# A nanobody meets a HicB-like antitoxin

A glutamate on a helix of the target, a bacterial HicB-like antitoxin domain-containing protein, lies cradled by the starting nanobody's CDR2 loop. Nearby are more glutamates, a hydrophobic patch and a strand edge. Every structure and outcome here is a computational prediction, and none comes from an assay.

Target: MRQVIIYPGEDGYWIAQCPSLPPCISQGKTKKEAIANIKEAIELYLEVLQEEDREIPEDQIETVTVNI

Starting nanobody: EVQLVESGGGVVQPGGSLRLSCAASGFTLRDGRSYWYRQAAGIERELIASISFLGRTDYVDSVKGRFTISRDNSENTMYLQMNSLRAEDTGLYYCAKRQTDFDLDEPTISLGGDVWGQGTLVTVSS

The two are predicted to dock like this:
Amino acid sequence: MRQVIIYPGEDGYWIAQCPSLPPCISQGKTKKEAIANIKEAIELYLEVLQEEDREIPEDQIETVTVNI
Amino acid sequence: EVQLVESGGGVVQPGGSLRLSCAASGFTLRDGRSYWYRQAAGIERELIASISFLGRTDYVDSVKGRFTISRDNSENTMYLQMNSLRAEDTGLYYCAKRQTDFDLDEPTISLGGDVWGQGTLVTVSS
């Protein structure tokens, strides 16, 4: 299970990123599409790490709200 | 230019077999998950099988045990072996891929637009 952040980009597109796996970034015309795309990017990256016999980073992301 | 081209469709009797091919050009098929879909007349396009970078496969229940997806990375081609065909398997079969921006030198993985083939027709009739 991986935490993903999603936010609006340009021209009505949504951007998704996986902070525990920095190379994984995707976009979509809808939130649902962006989520589907980031899930595929995460799968690919994790399988590349597995093929290269590299350690899989843990998801240690926590979100906090701060007053400005 | 990116392209997916399906082939191998045809007419077969119930219980028969067909092997579909999906040849990719302009990109590396292995980089990301690749998909087979089918569409019968009057029905939404249905995902039926997929294969991942490492070759992990998934199938919908209706084809499990009868269909086998595989990929030949050296030929940049994936296949769908269809056995024990039934009348309800009749339809237009498409392969699909999301374009992947994958760069090992600057490790970035992003997914963009879809690539679809034009489809190959499978007809199962007595």

Numbering is sequential along each chain, not by an antibody scheme. That glutamate is target E47. Swaps are always in the binder, and the residues they touch are the target's.

## Trial 1: S52T/L54R

S52 hydrogen-bonds to E47, and L54 lies against E47 and Q50. What do threonine and arginine do here?

Result: The design ranks far worse, with no reliable pose. Losing leucine's packing may be the cost.

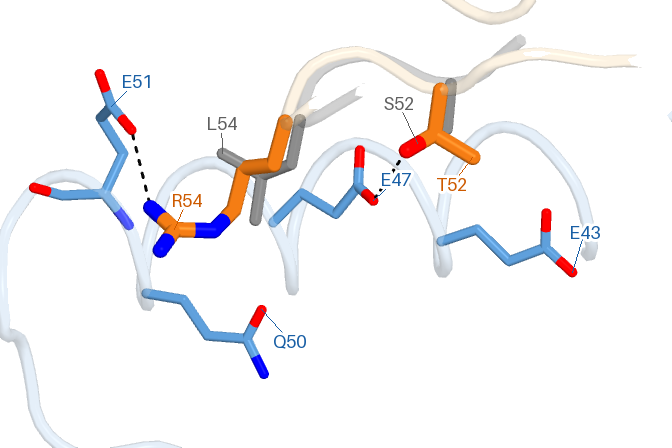
S52T/L54R near target E47 and Q50, with old side chains gray, new ones orange and target residues blue. The close-ups each come from a single predicted structure, whose polar contacts are dashed; the text follows the consensus of the predictions, so the two can differ.

## Trial 2: S52H/F53Y

S52 bonds to E47, while F53 covers L44, E47, V48 and E51. How do histidine and tyrosine compare?

Result: They rank far worse, and the binder cannot be placed confidently. Histidine may be too bulky for serine's spot.

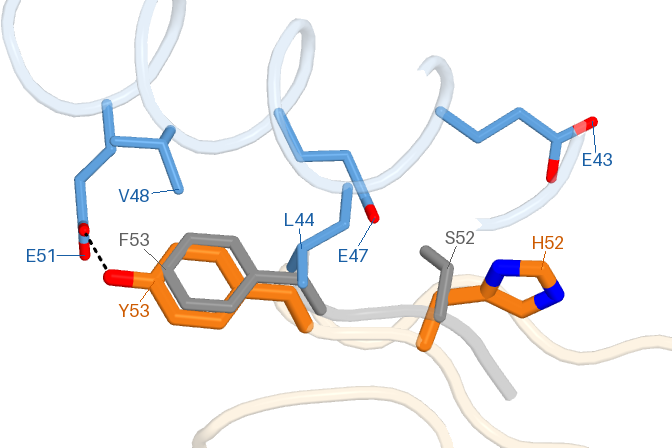
S52H/F53Y beside target L44, E47 and E51.

## Trial 3: F53L/R98K

F53 covers the L44 patch; R98 bonds to N37 and pairs with E40. What if both shrink?

Result: The predicted effect is strongly negative, leaving the pose uncertain. Leucine perhaps covers the helix less well than a ring.

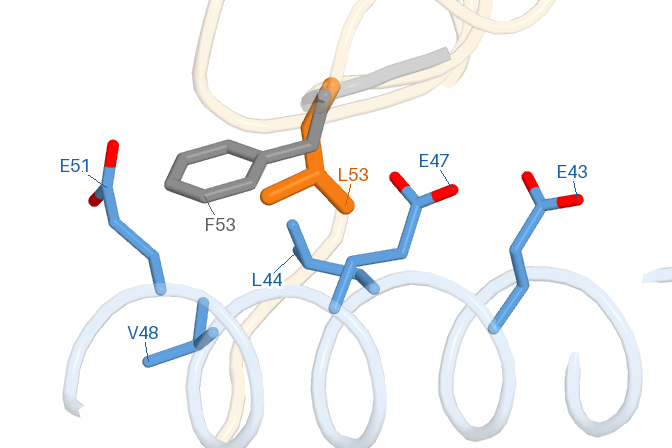
F53L laid onto the earlier pose, by target L44 and V48.

## Trial 4: F53Y/L111V

F53 reaches E51, and L111 rests on N37 and E40. What comes of adding a hydroxyl to one and shortening the other?

Result: This ranks better and becomes the running best. Y53 keeps its packing and hydrogen-bonds to E51; V111 adds contact with A41 and a backbone bond to N37. Either could explain the gain.

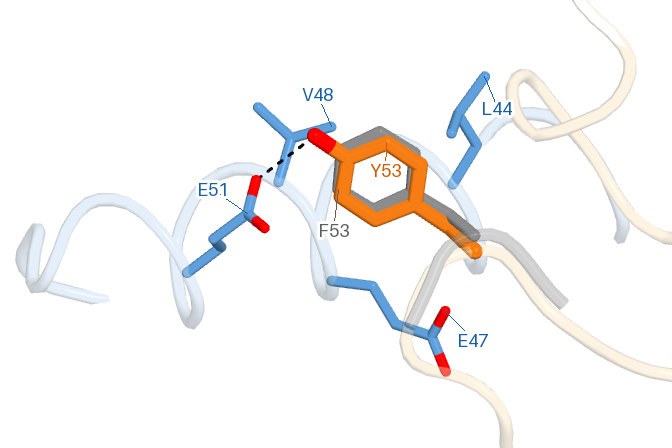
F53Y with target V48 and E51.

## Trial 5: Y53R/T108W/V111F/G113L

Y53 bonds to E51, T108 grazes P23 and I25, V111 meets N37, E40 and A41, and G113 has no steady partner. How do larger residues fare?

Result: The design ranks worse. R53 pairs with E51, F111 meets Q27 and L113 stays free. W108 takes over binder I109's contacts with P23, A41 and L44, suggesting that CDR3 slips out of register.

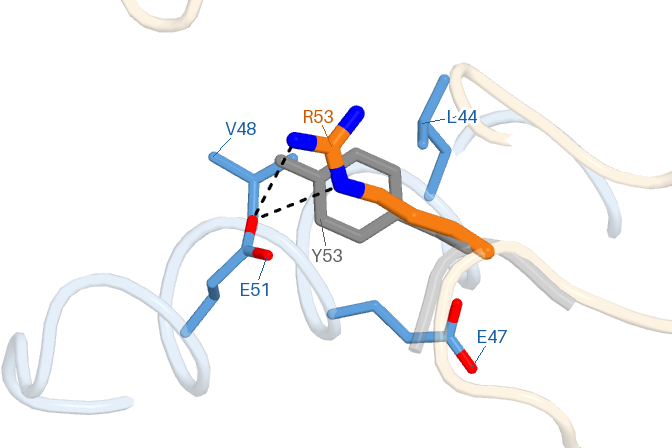
Y53R with target L44 and E51.

## Trial 6: R98H/I109L

R98 pairs with E40; I109 bonds backbone to backbone with P23 and I25 and nestles against A41, L44 and Y45. What about histidine and leucine?

Result: They rank far worse, without a dependable pose. Lost charge or altered branching could be responsible.

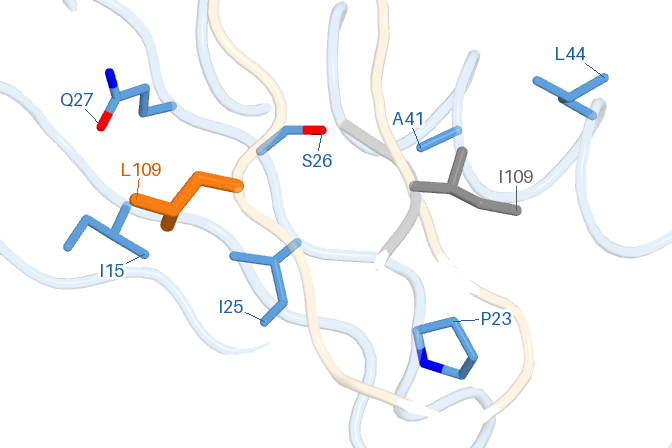
I109L laid onto the earlier pose, near target I25, A41 and L44.

## Trial 7: D31T/S52T/Y53R/L54D

D31 brushes L44, while S52, Y53 and L54 surround E47. What follows from rearranging the charges?

Result: The predicted effect is large and negative, and no clear pose emerges. The helix's glutamates may repel the new aspartate.

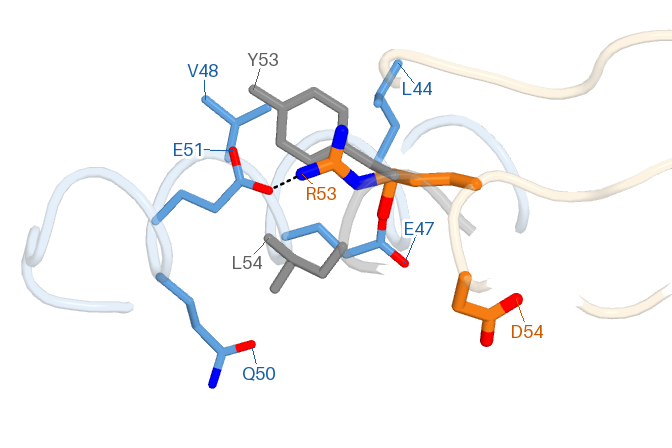
Y53R/L54D near target E47, Q50 and E51.

## Trial 8: S52T/R98K

S52 bonds to E47, and R98 to N37 and E40. What do these conservative swaps do together?

Result: The pair ranks better and is carried forward. T52 keeps the bond and adds packing against E47, plausibly through its methyl group. K98 still touches N37 and E40, without the salt bridge. Both swaps appear in earlier losing designs, so their company matters.

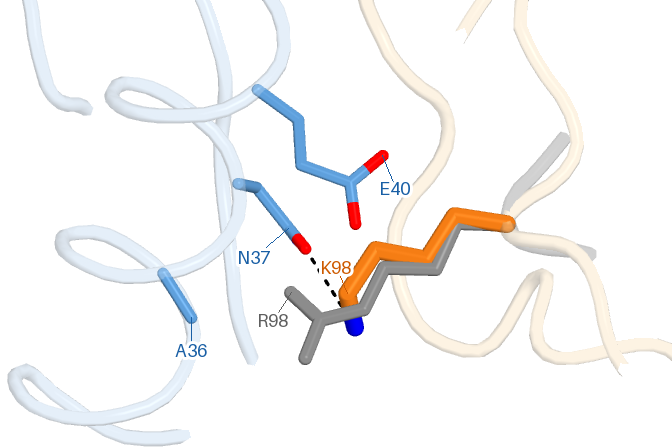
R98K beside target N37 and E40.

## Trial 9: R30N/S110T

R30 forms a salt bridge with E51, and S110 has no lasting contact. How do asparagine and threonine rank?

Result: They rank worse. T110 bonds to the I25 backbone, but N30 lets go of E51 and binder T52 loses its E47 packing, which may outweigh that gain.

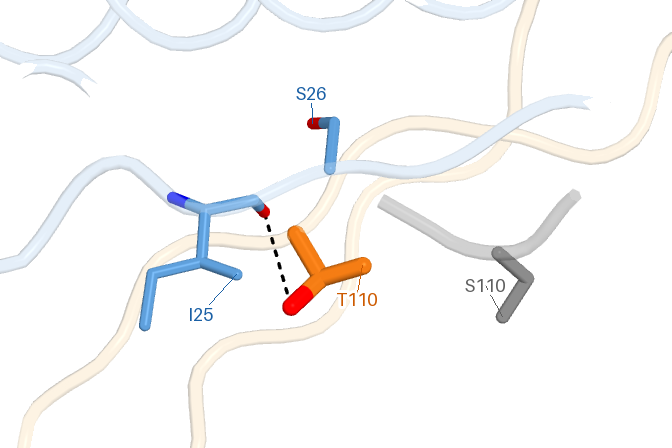
S110T near target I25 and S26, with the old binder laid onto the new pose.

## Trial 10: Y35K/Y53V/I109Y/S110L

Y35 bonds to E40, Y53 covers the L44 patch, I109 touches A41 and S110 is free. What does redistributing the bulk do?

Result: The variant ranks far worse and lacks a trustworthy pose. Stripping the tyrosines off the helix is one possible cause.

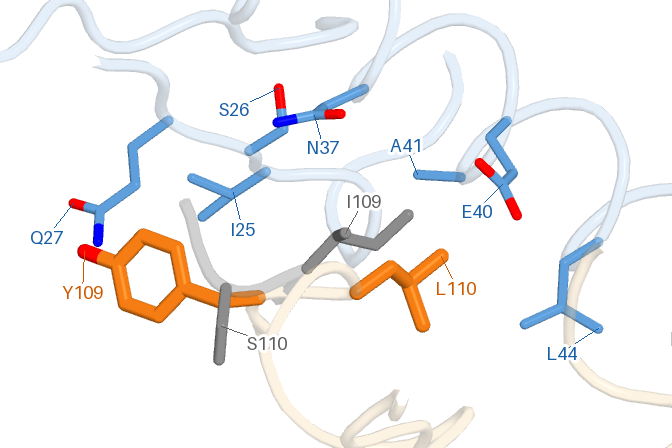
I109Y/S110L near target I25, S26 and A41.

## Trial 11: Y53R/L54A

Y53 bonds to E51, and L54 leans on E47, Q50 and E51. How does more charge with less hydrophobic surface compare?

Result: The predicted effect is negative. R53 forms a salt bridge with E51, but A54 reaches only E47. The ion pair apparently cannot repay the lost packing.

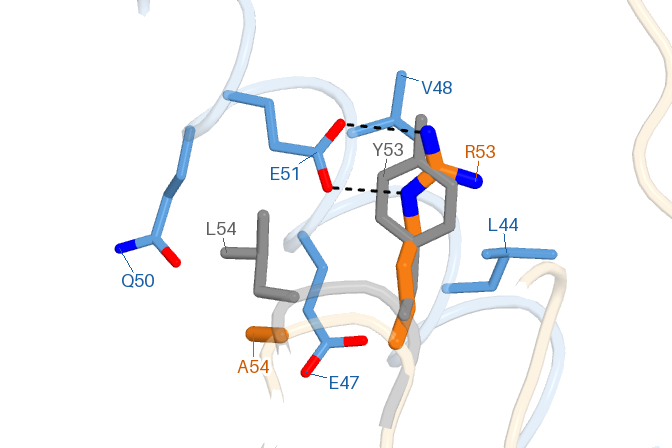
Y53R/L54A with target E47, Q50 and E51.

## Trial 12: R30Y/Y53T

R30 and Y53 both engage E51. What if the first gains a ring and the second gives one up?

Result: The design ranks far worse, its placement unresolved. Threonine is probably too small to span L44 and V48.

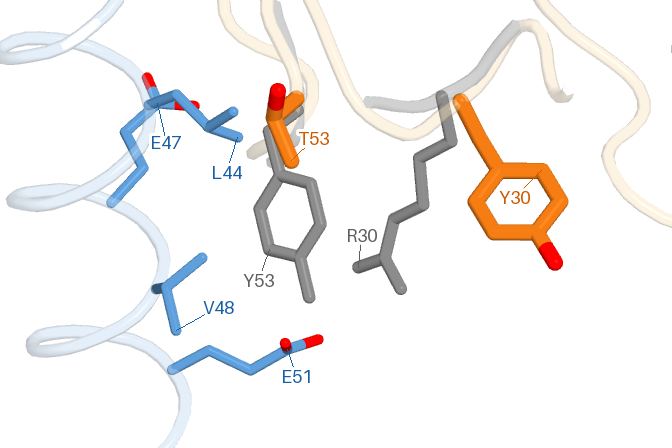
R30Y/Y53T laid onto the earlier pose, near target V48 and E51.

## Trial 13: G32D/T108N

G32 only skims L44, and T108 now has no steady contact. What happens with aspartate and asparagine?

Result: The predicted effect is strongly negative, with no convincing pose. The old contacts do not explain it.

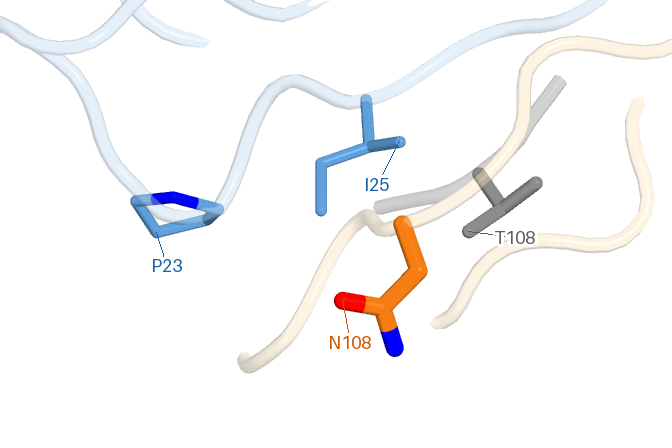
T108N near target P23 and I25.

## Trial 14: Y35S/L104I/I109V/V111Q

Y35 holds E40, L104 is free, I109 meets A41, and V111 now only brushes Q27 and N37. Where does this set land?

Result: It ranks worse. I104 reaches V48 and target R54, V109 keeps A41, and Q111 rests on N37. However, S35 loses E40 and binder K98 loses its N37 bond, which likely costs more.

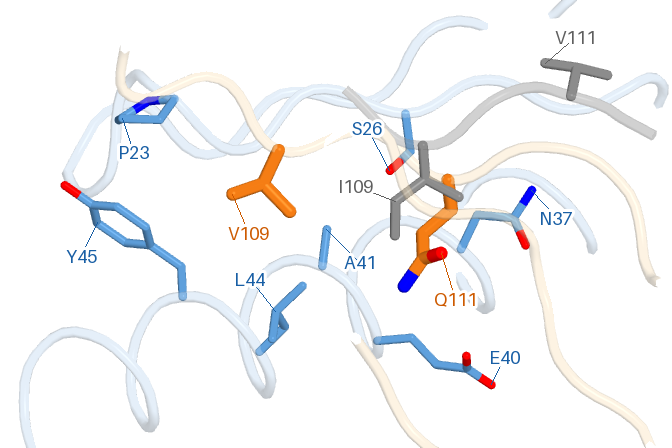
I109V/V111Q near target N37 and A41, with the old binder laid onto the new pose.

## Trial 15: Y53W/P107E/T108R/S110L

Y53 covers the L44 patch, P107 grazes P23, and T108 and S110 lack steady partners. What do a broader ring and a reworked CDR3 bring?

Result: The set ranks better and becomes the running best. W53 keeps the packing, E107 bonds to Y45 and pairs with target R54, and L110 lies on I25 and S26; R108 hardly reaches P23. Binder V111 gains backbone bonds with I25 and Q27. The wider CDR3 contact may outweigh the lost polar bonds to E51.

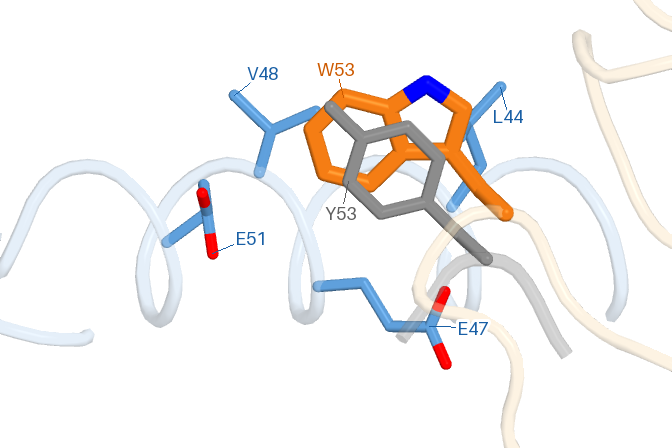
Y53W against target L44, V48 and E51.

## Trial 16: R33Y/V111Y

Binder R33 pairs with E43, and V111 sits between the strand and N37, E40 and A41. How do tyrosines fare in their places?

Result: They rank far worse, giving no firm pose. A lost salt bridge and crowding at 111 are both plausible causes.

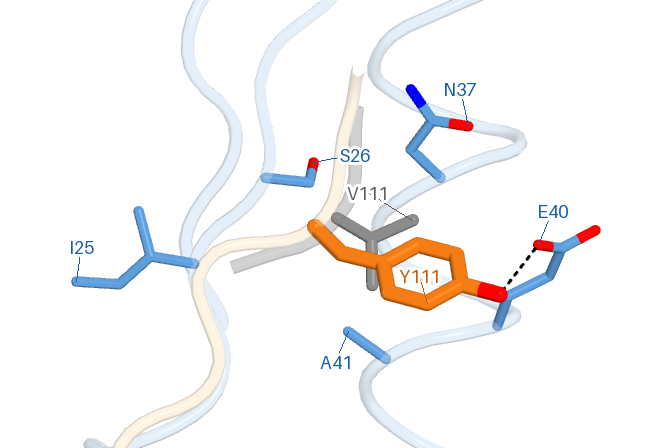
V111Y among target I25, N37 and A41.

## Trial 17: W53F/K98R/L110S/V111F

W53 and K98 touch the helix, while L110 and V111 line the strand at I25. What if three revert and V111 becomes phenylalanine?

Result: This ranks far worse. F53 and F111 pack against the helix and R98 pairs with E40, but S110 scarcely meets the strand and F111 lacks valine's backbone bonds. Binder E107 also loses Y45 and target R54, so CDR3 seems to loosen.

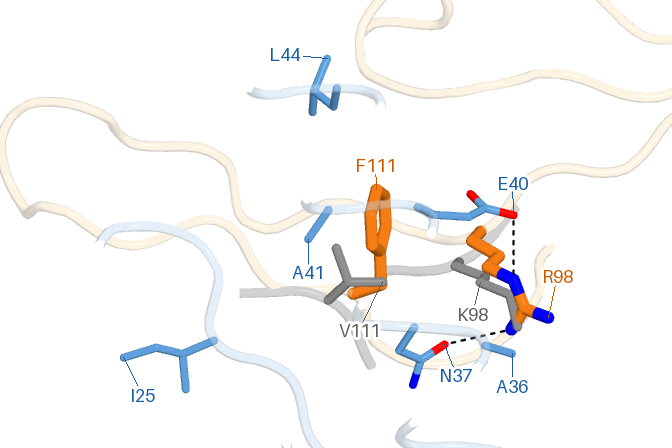
K98R/V111F near target N37, E40 and A41.

## Trial 18: W53R/L54A/L110S/V111F

W53 and L54 cover E47 and E51; L110 and V111 hold the strand. How do the same swaps at 110 and 111 behave in different company?

Result: The predicted effect is again strongly negative. R53 pairs with E51, A54 keeps only E47, S110 touches I25 and F111 reaches L44. The strand bonds at 111 and binder E107's polar contacts vanish again, suggesting a shared cause.

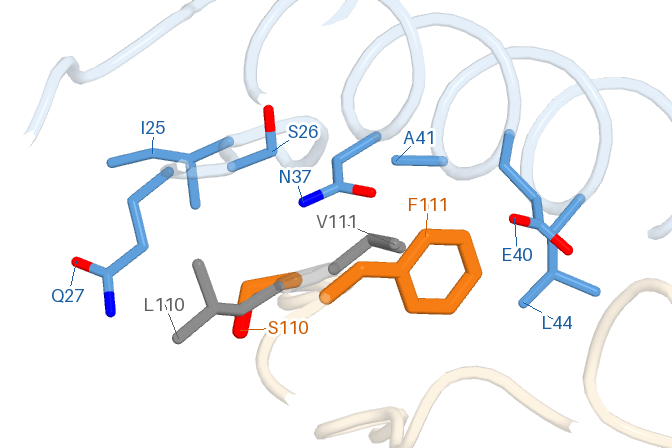
L110S/V111F by target I25, Q27 and L44.

## Trial 19: L54Q/G113L

L54 lies against E47 and E51, and G113 just reaches N37. What do glutamine and leucine change?

Result: The design ranks worse, although Q54 bonds to E51 and L113 meets K29. Binder E107 loses its hold on Y45 and target R54, which may account for the drop.

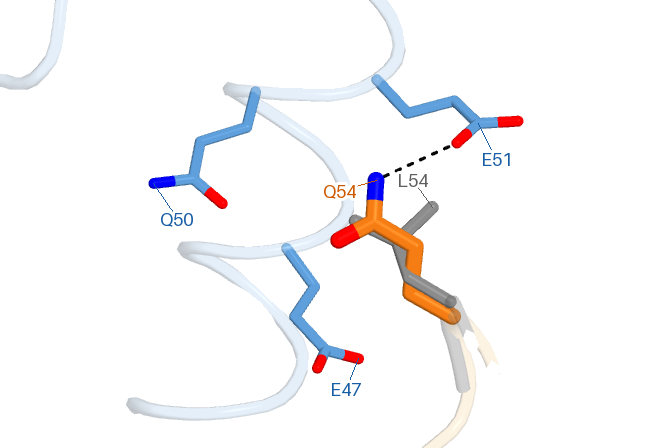
L54Q beside target E47, Q50 and E51.

## The overall best

The design from trial 15 ranks far better than the start and has a confidently predicted interface. It carries S52T/F53W/R98K/P107E/T108R/S110L/L111V.

Final nanobody: EVQLVESGGGVVQPGGSLRLSCAASGFTLRDGRSYWYRQAAGIERELIASITWLGRTDYVDSVKGRFTISRDNSENTMYLQMNSLRAEDTGLYYCAKKQTDFDLDEERILVGGDVWGQGTLVTVSS

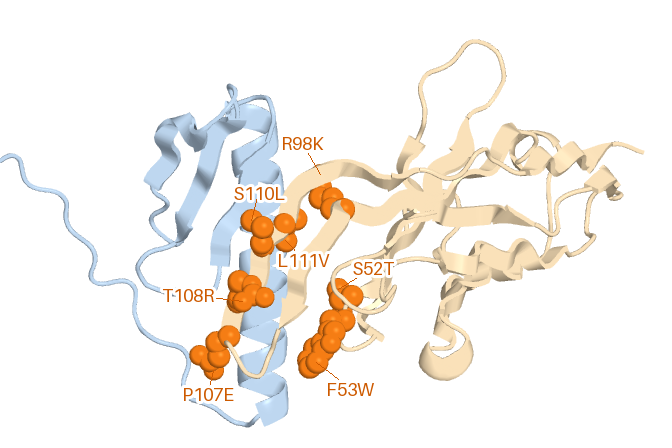
The final complex, with the target pale blue, the binder pale orange and side chains that differ from the start as orange spheres.

## What does this target want?

Every trial combines swaps, so preferences at single positions are inferences. Along the helix, the predictions favor a small hydroxyl side chain at binder 52 for target E47, an aromatic ring at 53 over L44 and V48, and leucine at 54. Binder R33, Y35 and K98 supply charged or polar partners for target E43, E40 and N37.

At the strand edge, they favor backbone pairing through binder I109 and a compact V111, with leucine at 110 over target I25 and S26, and glutamate at 107 facing target Y45 and R54.

They disfavor designs with a nonaromatic residue at binder 53, a tiny or polar one at 54, or a ring at 111. A new contact seems a poor trade when it costs helix packing or pulls CDR3 from the strand.